# Mutating a minibinder against a Streptomyces NTF2-family protein

The binder covers a mostly helical surface on a nuclear transport factor 2 (NTF2) family protein from Streptomyces. A tryptophan and several alanines lie among polar and charged side chains there, with loops along the edges.

Target sequence: MKPLEVVAQLWERFAARDWTGVARLLAKDAVIDWPVSGERIVGRANFIAVNSDLAYSEERRVEVLRIVADGDLVVTEVEVPQEHVVYRAVSLWTVRDGEIVGAREYWTSPGQDPAPRWRAHFVEPLAAD

Starting binder, 66 residues: SYRASMRFTWKDDPDGEKLEILYPIKAADEAEARRIADGFAAEQIANAEANGSVLSQPEIYKLERL

A model of the two together, with the target as the first chain:
Amino acid sequence: MKPLEVVAQLWERFAARDWTGVARLLAKDAVIDWPVSGERIVGRANFIAVNSDLAYSEERRVEVLRIVADGDLVVTEVEVPQEHVVYRAVSLWTVRDGEIVGAREYWTSPGQDPAPRWRAHFVEPLAAD
Amino acid sequence: SYRASMRFTWKDDPDGEKLEILYPIKAADEAEARRIADGFAAEQIANAEANGSVLSQPEIYKLERL
């Protein structure tokens, strides 16, 4: 599979909670960095354990807004709507020989960077509701 | 709420790698939680077979109330 197809399949399998299918797209020793929390996940087994244990509702959706590939580098922008919050990530995936060997993911939510009042009159809410 | 802890092994994986899958469950009681966990484990096996992979039987080794 080409790098873009590997990463597109990753998100489809992630959204379907097909964790063994996600594992097949990663190198056994893949390393995933989460700079926002300051964490490094070493190995696909740990990546699966962490992501399978996240808080969950049956209506959890992963919305892929954008996917861009340049050789072995694939960049994705995703939203994961929850009942009261939207989690967002920009992820930079490195693919080698049809497998993800590493990633750098910036996961965010509104609670980690709240809008300050001083600029409120210059902006509009991102979600119009 | 419950959490099921599951372990899968690839039948043809020469390294014998074990995948830990943790599945949070909303259920009224432990019997319902166990049925949901069993169903989810079966889905993982079916998905793997559909993709041409062979899994060992899952071990649901813990079911804890949260």
């Amino acid at each position: 599979m080409k790098p873009l197809e590997v990463v597109a399949q990753l998100w489809e399998r992630f959204a379907a909670r097909d964790w063994t299918g996600v594992a097949r797209l990663l190198a056994k020793d893949a390393v995933i960095d989460w700079p926002v929390s300051g964490e490094r996940i070493v190995g696909r087994a740990n990546f699966i354990a962490v992501n399978s244990d996240l808080a969950y509702s049956e209506e959890r959706r992963v919305e892929v807004l954008r996917i861009v590939a340049d050789g072995d580098l694939v960049v994705t922008e995703v939203e994961v709507p929850q009942e009261h919050v939207v989690y967002r990530a920009v992820s930079l995936w490195t693919v080698r020989d049809g497998e993800i060997v590493g990633a750098r993911e910036y996961w965010t939510s509104p609670g980690q960077d709240p809008a300050p009042r001083w600029r409120a009159h210059f902006v509009e809410p991102l979600a119009a509701d | 709420s419950y959490r099921a802890s599951m372990r899968f092994t690839w039948k043809d994986d020469p390294d014998g790698e074990k995948l830990e899958i943790l599945y949070p469950i909303k259920a009224a009681d432990e019997a319902e939680a166990r049925r949901i966990a069993d169903g989810f484990a079966a889905e993982q096996i079916a998905n793997a077979e559909a993709n041409g992979s062979v899994l060992s039987q899952p071990e649901i080794y813990k079911l804890e109330r949260l």

All structures and binding effects here are computed predictions, not laboratory measurements. Each design mutates the baseline, the best binder so far, and is compared with it. Mutated positions always belong to the binder, and target residues are labelled as such.

## Design 1: N47F and S53A

Predicted affinity after N47F and S53A stands about level with the baseline's. On helix 1, F47 keeps the asparagine's contact with target D18 and also reaches target A16. On strand 3, A53 replaces a hydrogen bond to target R24 with simple packing. Gains and losses may cancel, and neither mutation is kept.

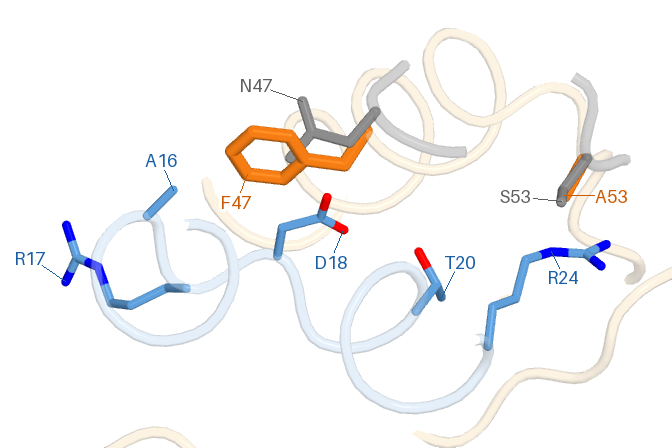
N47F and S53A near target A16, D18 and R24, with old side chains gray, new ones orange and target residues blue. The close-ups each come from a single predicted structure, whose polar contacts are dashed; the text goes by what most predictions agree on, which may be fewer bonds.

## Design 2: E17T and I21F

With E17T and I21F, the binder is predicted to hold the target about as firmly. The neutral threonine gives up a loop salt bridge to target R44, but binder D13 forms one instead, perhaps compensating. On strand 2, the larger F21 keeps target W19 and adds target I48. The baseline is unchanged.

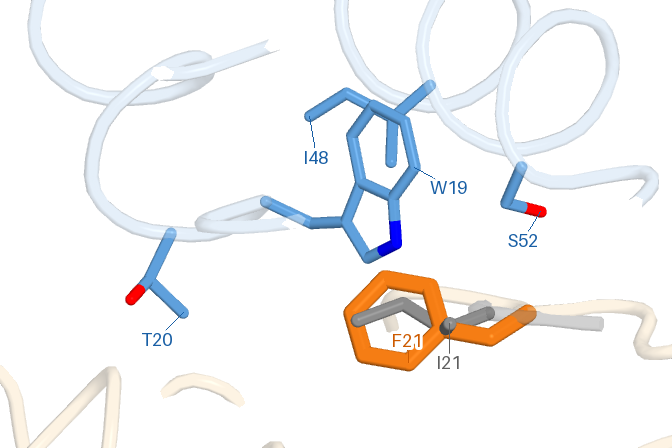
I21F with target W19, T20, I48 and S52.

## Design 3: E17P and L19M

E17P and L19M are flagged for a predicted affinity loss. No reliable bound arrangement emerges, so the new contacts are unknown. Proline removes the charge that pairs with target R44 and restricts the loop, while methionine replaces a strand 2 leucine resting on target T20, A23 and A45. Either could be responsible, and both are dropped.

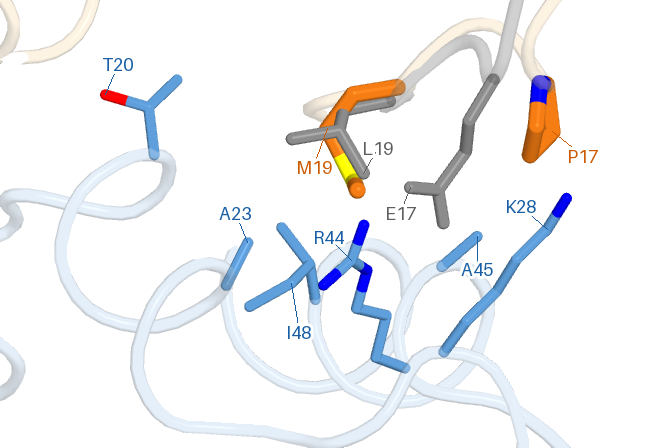
E17P and L19M laid onto the baseline's pose, near target A23, K28, R44 and A45.

## Design 4: E17D and E20D

Our model suggests that E17D and E20D hardly affect recognition of the target. The shorter D17 moves its salt bridge from target R44 to target K28, which binder D15 lets go. Position 20, on strand 2, only grazes the target with either acid. The baseline stays.

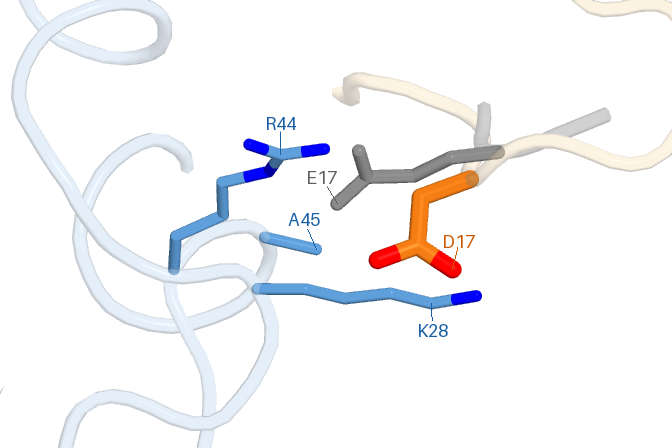
E17D with target K28, R44 and A45.

## Design 5: Y23R and N47H

Carrying Y23R and N47H, the binder forms a predicted interaction stronger than the baseline's. The strand 2 tyrosine only brushes target R17, whereas arginine packs against target Y56 and hydrogen-bonds to it, despite the like charge of target R17 nearby. H47 keeps the contact with target D18. The new contacts suggest R23 contributes, though it is not tested alone. Both mutations enter the baseline.

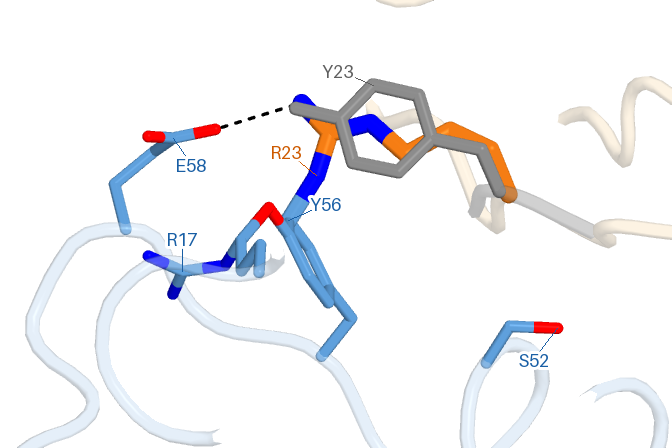
Y23R with target R17, S52, Y56 and E58.

## Design 6: G39A and S53F

After G39A and S53F, the computed affinity is much higher. S53 hardly reaches target R24 in this baseline, but phenylalanine packs against it, a pairing that suits an aromatic ring and an arginine. Binder I21 also gains target I48 and S52. A39 makes no lasting target contact, although alanine may steady helix 1 better than glycine does. Both are carried forward.

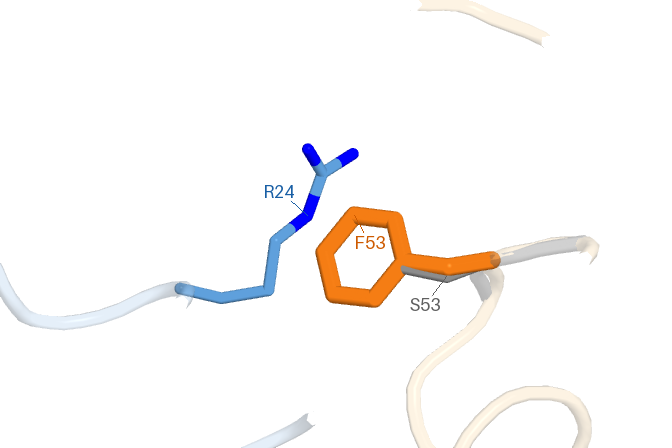
S53F beside target R24.

## Design 7: E17Y and R23I

Predicted affinity after E17Y and R23I falls far below the baseline's. Y17 lies against target K28 and R44 but cannot form the glutamate's salt bridge. I23 loses target Y56 and merely skims target S52. Since design 2 tolerates an uncharged position 17, losing R23 is a plausible cause, though the tyrosine's bulk may also matter. Neither is kept.

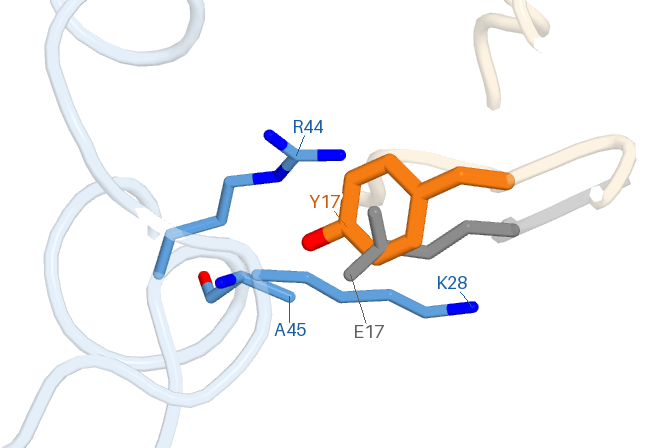
E17Y with target K28, R44 and A45.

## Design 8: L19V and R23D

With L19V and R23D, the binder is expected to hold the target far less firmly. The complex cannot be placed with confidence, so any explanation is tentative. Valine shortens a side chain that reaches target A45 and I48, and aspartate replaces the long arginine lying against target Y56. Both are discarded.

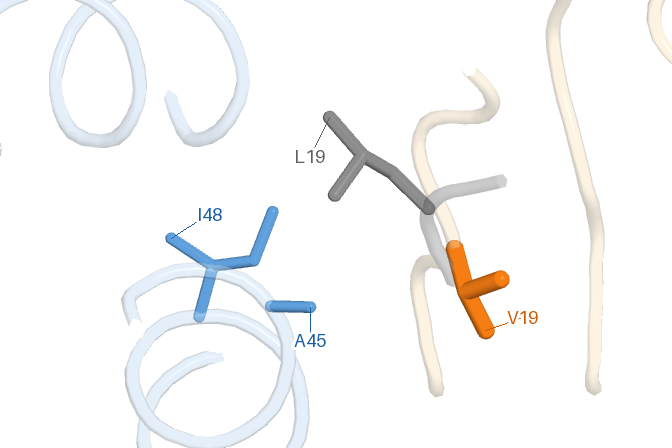
L19V laid onto the baseline's pose, with target A45 and I48.

## Design 9: D12R and D15P

D12R and D15P raise a flag for a predicted drop in affinity. Reversing the charge at loop position 12 replaces a salt bridge to target R24 with a backbone hydrogen bond. Position 15 has no stable target contact before or after, but proline may reshape the loop, and binder E17 loses its packing on target K28. The baseline stays.

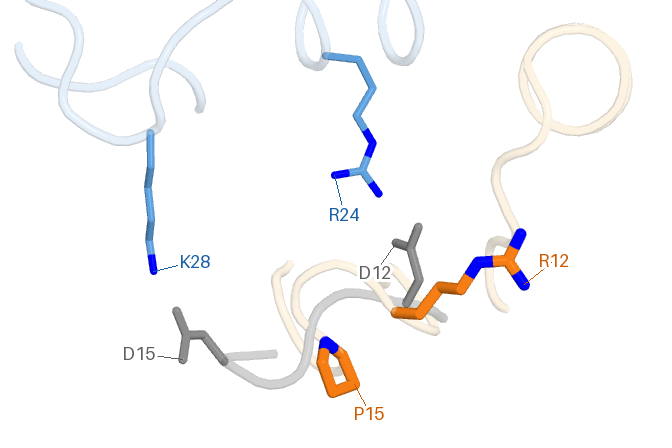
D12R and D15P with target R24 and K28.

## Design 10: F8V and K18R

Our model suggests that F8V and K18R leave recognition about the same. On strand 1, the smaller V8 nearly loses contact with target T20, while R18 in the loop just reaches target A45. The phenylalanine's packing therefore looks dispensable, but neither mutation is adopted.

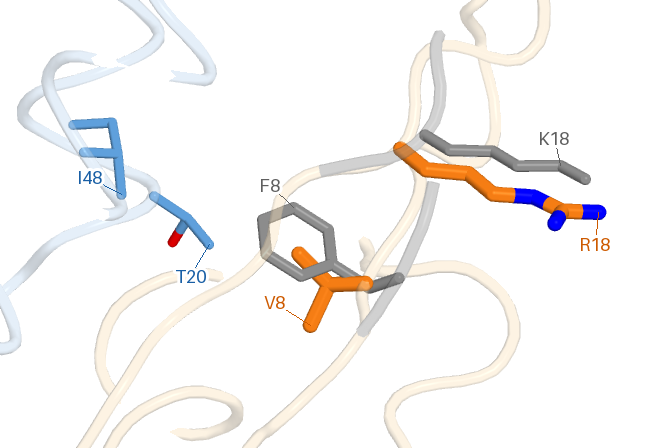
F8V and K18R with target T20 and I48.

## Design 11: F40Y and E64R

Carrying F40Y and E64R, the binder is modelled to interact far more strongly than the baseline. On helix 1, F40 packs against target W19. Tyrosine, with its added hydroxyl, hydrogen-bonds to that residue and packs against target R17. Binder N51 gains a hydrogen bond to target T20, while binder D12 loses its salt bridge. Position 64, on strand 4, has no lasting target contact either way, so Y40 is the likelier contributor, though this is not isolated. Both join the baseline.

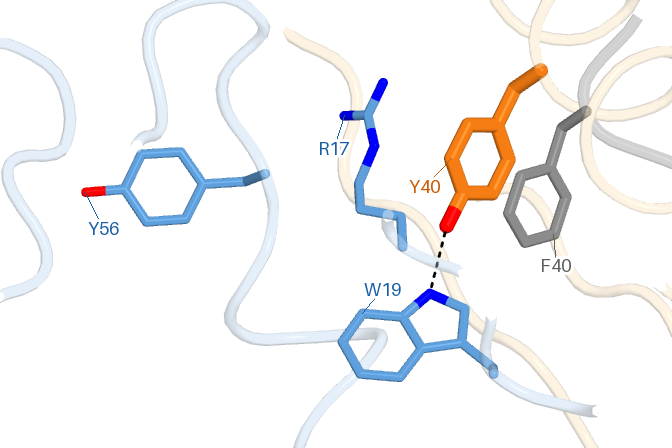
F40Y with target R17, W19 and Y56.

## Design 12: R3Q and L19Y

After R3Q and L19Y, predicted affinity is much lower. On strand 1, glutamine reduces a salt bridge with target D53 to a hydrogen bond. Y19 keeps target A45, adds target I48 and hydrogen-bonds to target R44, but binder Y40 loses its packing on target R17. The larger ring may shift the binder at a cost to other contacts. Both mutations are dropped.

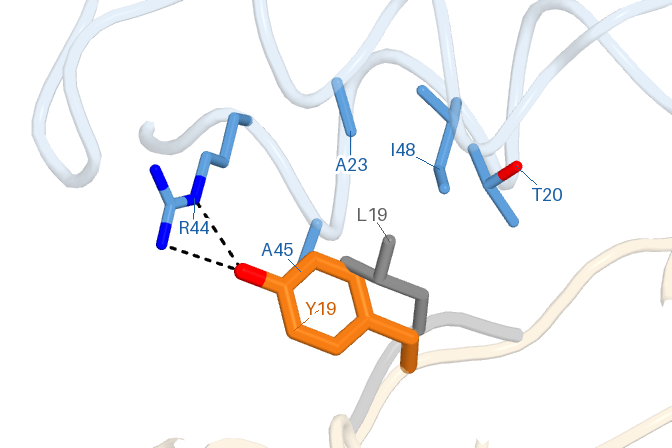
L19Y with target A23, R44, A45 and I48.

## Design 13: F8P and L19F

Computed affinity after F8P and L19F stands below the baseline's. F19 spreads from target A45 onto target A23 and R44, yet binder N51 loses its hydrogen bonds with target T20 and R24. Position 8 hardly meets the target either way, but proline may disturb strand 1. Neither is kept.

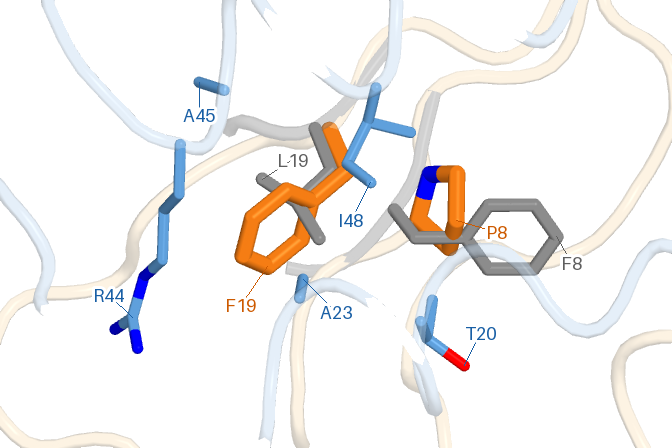
F8P and L19F with target T20, A23, R44 and A45.

## Design 14: L19P and N51D

With L19P and N51D, the binder's predicted hold is less firm. Proline largely withdraws from target A45 and is poorly suited to a strand. On helix 1, D51 keeps hydrogen bonds with target T20 and R24 but trades the one to target D18 for a like-charge encounter. Either change could explain the decline, and the baseline stays.

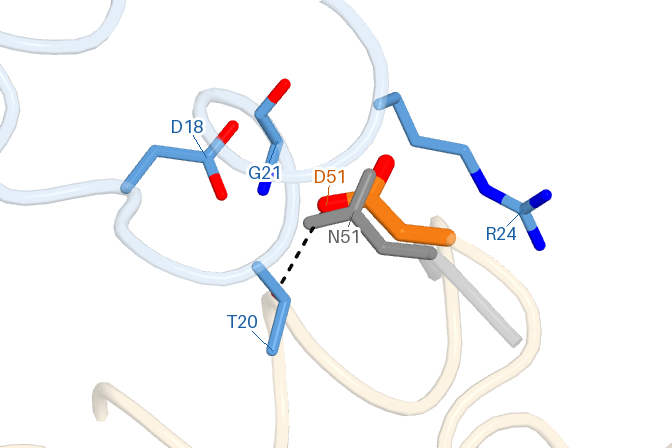
N51D with target D18, T20, G21 and R24.

## Design 15: Y40L and Q44R

Y40L and Q44R are flagged for a large predicted affinity loss. Leucine gives up the tyrosine's contacts with both target R17 and W19. The new arginine loses the glutamine's hydrogen bond to the backbone of target R17 and only brushes that residue. Helix 1 probably loses an anchor, and both mutations are discarded.

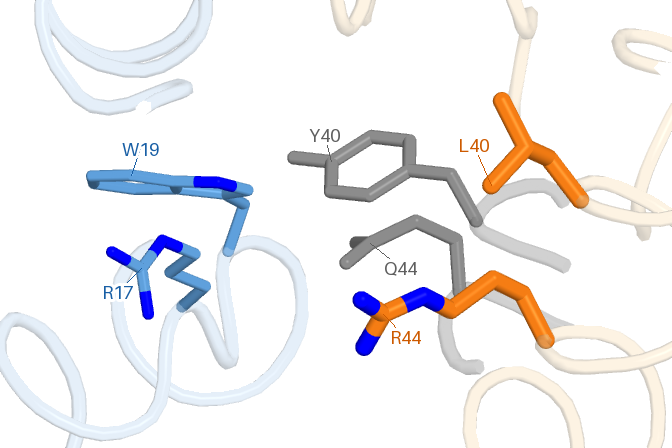
Y40L and Q44R with target R17 and W19.

## Design 16: L22I and R23E

Our model suggests that L22I and R23E hinder recognition. On strand 2, I22 preserves the backbone hydrogen bond to target S52 and the packing against target D53. E23 forms salt bridges with target R17 and R60 but abandons the arginine's contacts with target Y56 and E58, which appear to be worth more. Neither is kept.

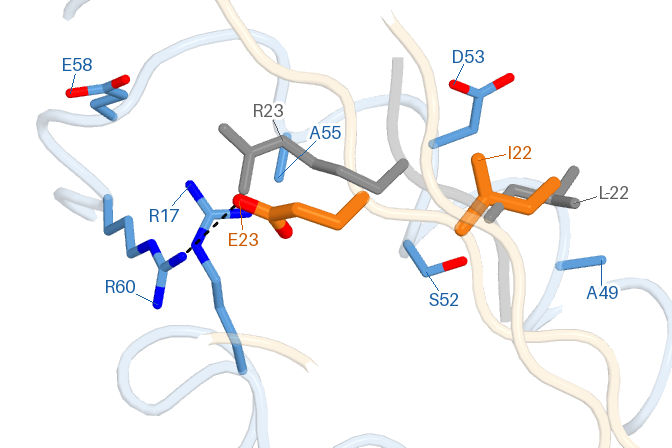
L22I and R23E with target R17, S52, D53, E58 and R60.

## What this target wants from a binder

Design 11 is the best overall, predicted to bind far better than the start. It carries Y23R, G39A, F40Y, N47H, S53F and E64R.

Final sequence: SYRASMRFTWKDDPDGEKLEILRPIKAADEAEARRIADAYAAEQIAHAEANGFVLSQPEIYKLRRL

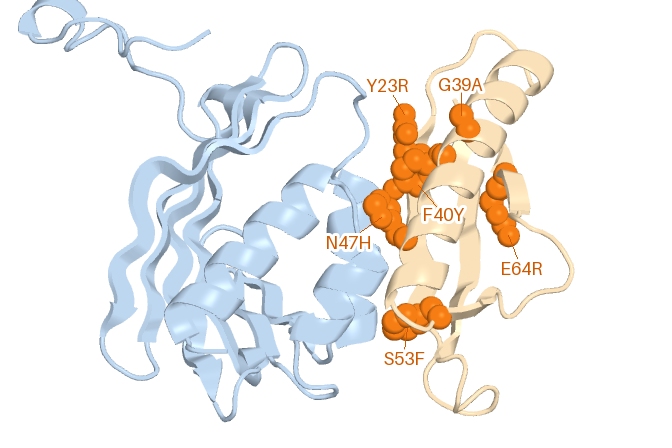
The final complex, with the target pale blue, the binder pale orange and side chains that differ from the start as orange spheres.

The predictions favor an interface carried by helix 1 and strand 2, though paired mutations leave individual contributions uncertain. On the helix, they favor tyrosine at 40 against target R17 and W19, glutamine at 44 for the backbone of target R17, and a neutral amide at 51 beside target D18 and T20. Nearby, an aromatic at 53 suits target R24 or, in the final complex, target T20.

On the strands, they favor arginine at 23 for target Y56 and E58, arginine at 3 for target D53, a hydrophobic side chain at 21 for target W19, and leucine at 19 against target A45. Loop position 17 tolerates either acid or threonine.

They argue against replacing L19 or R23, introducing proline at the positions tried, and placing an acid beside target D18. Extra contacts seem of little use when they come at the expense of the helix 1 anchors.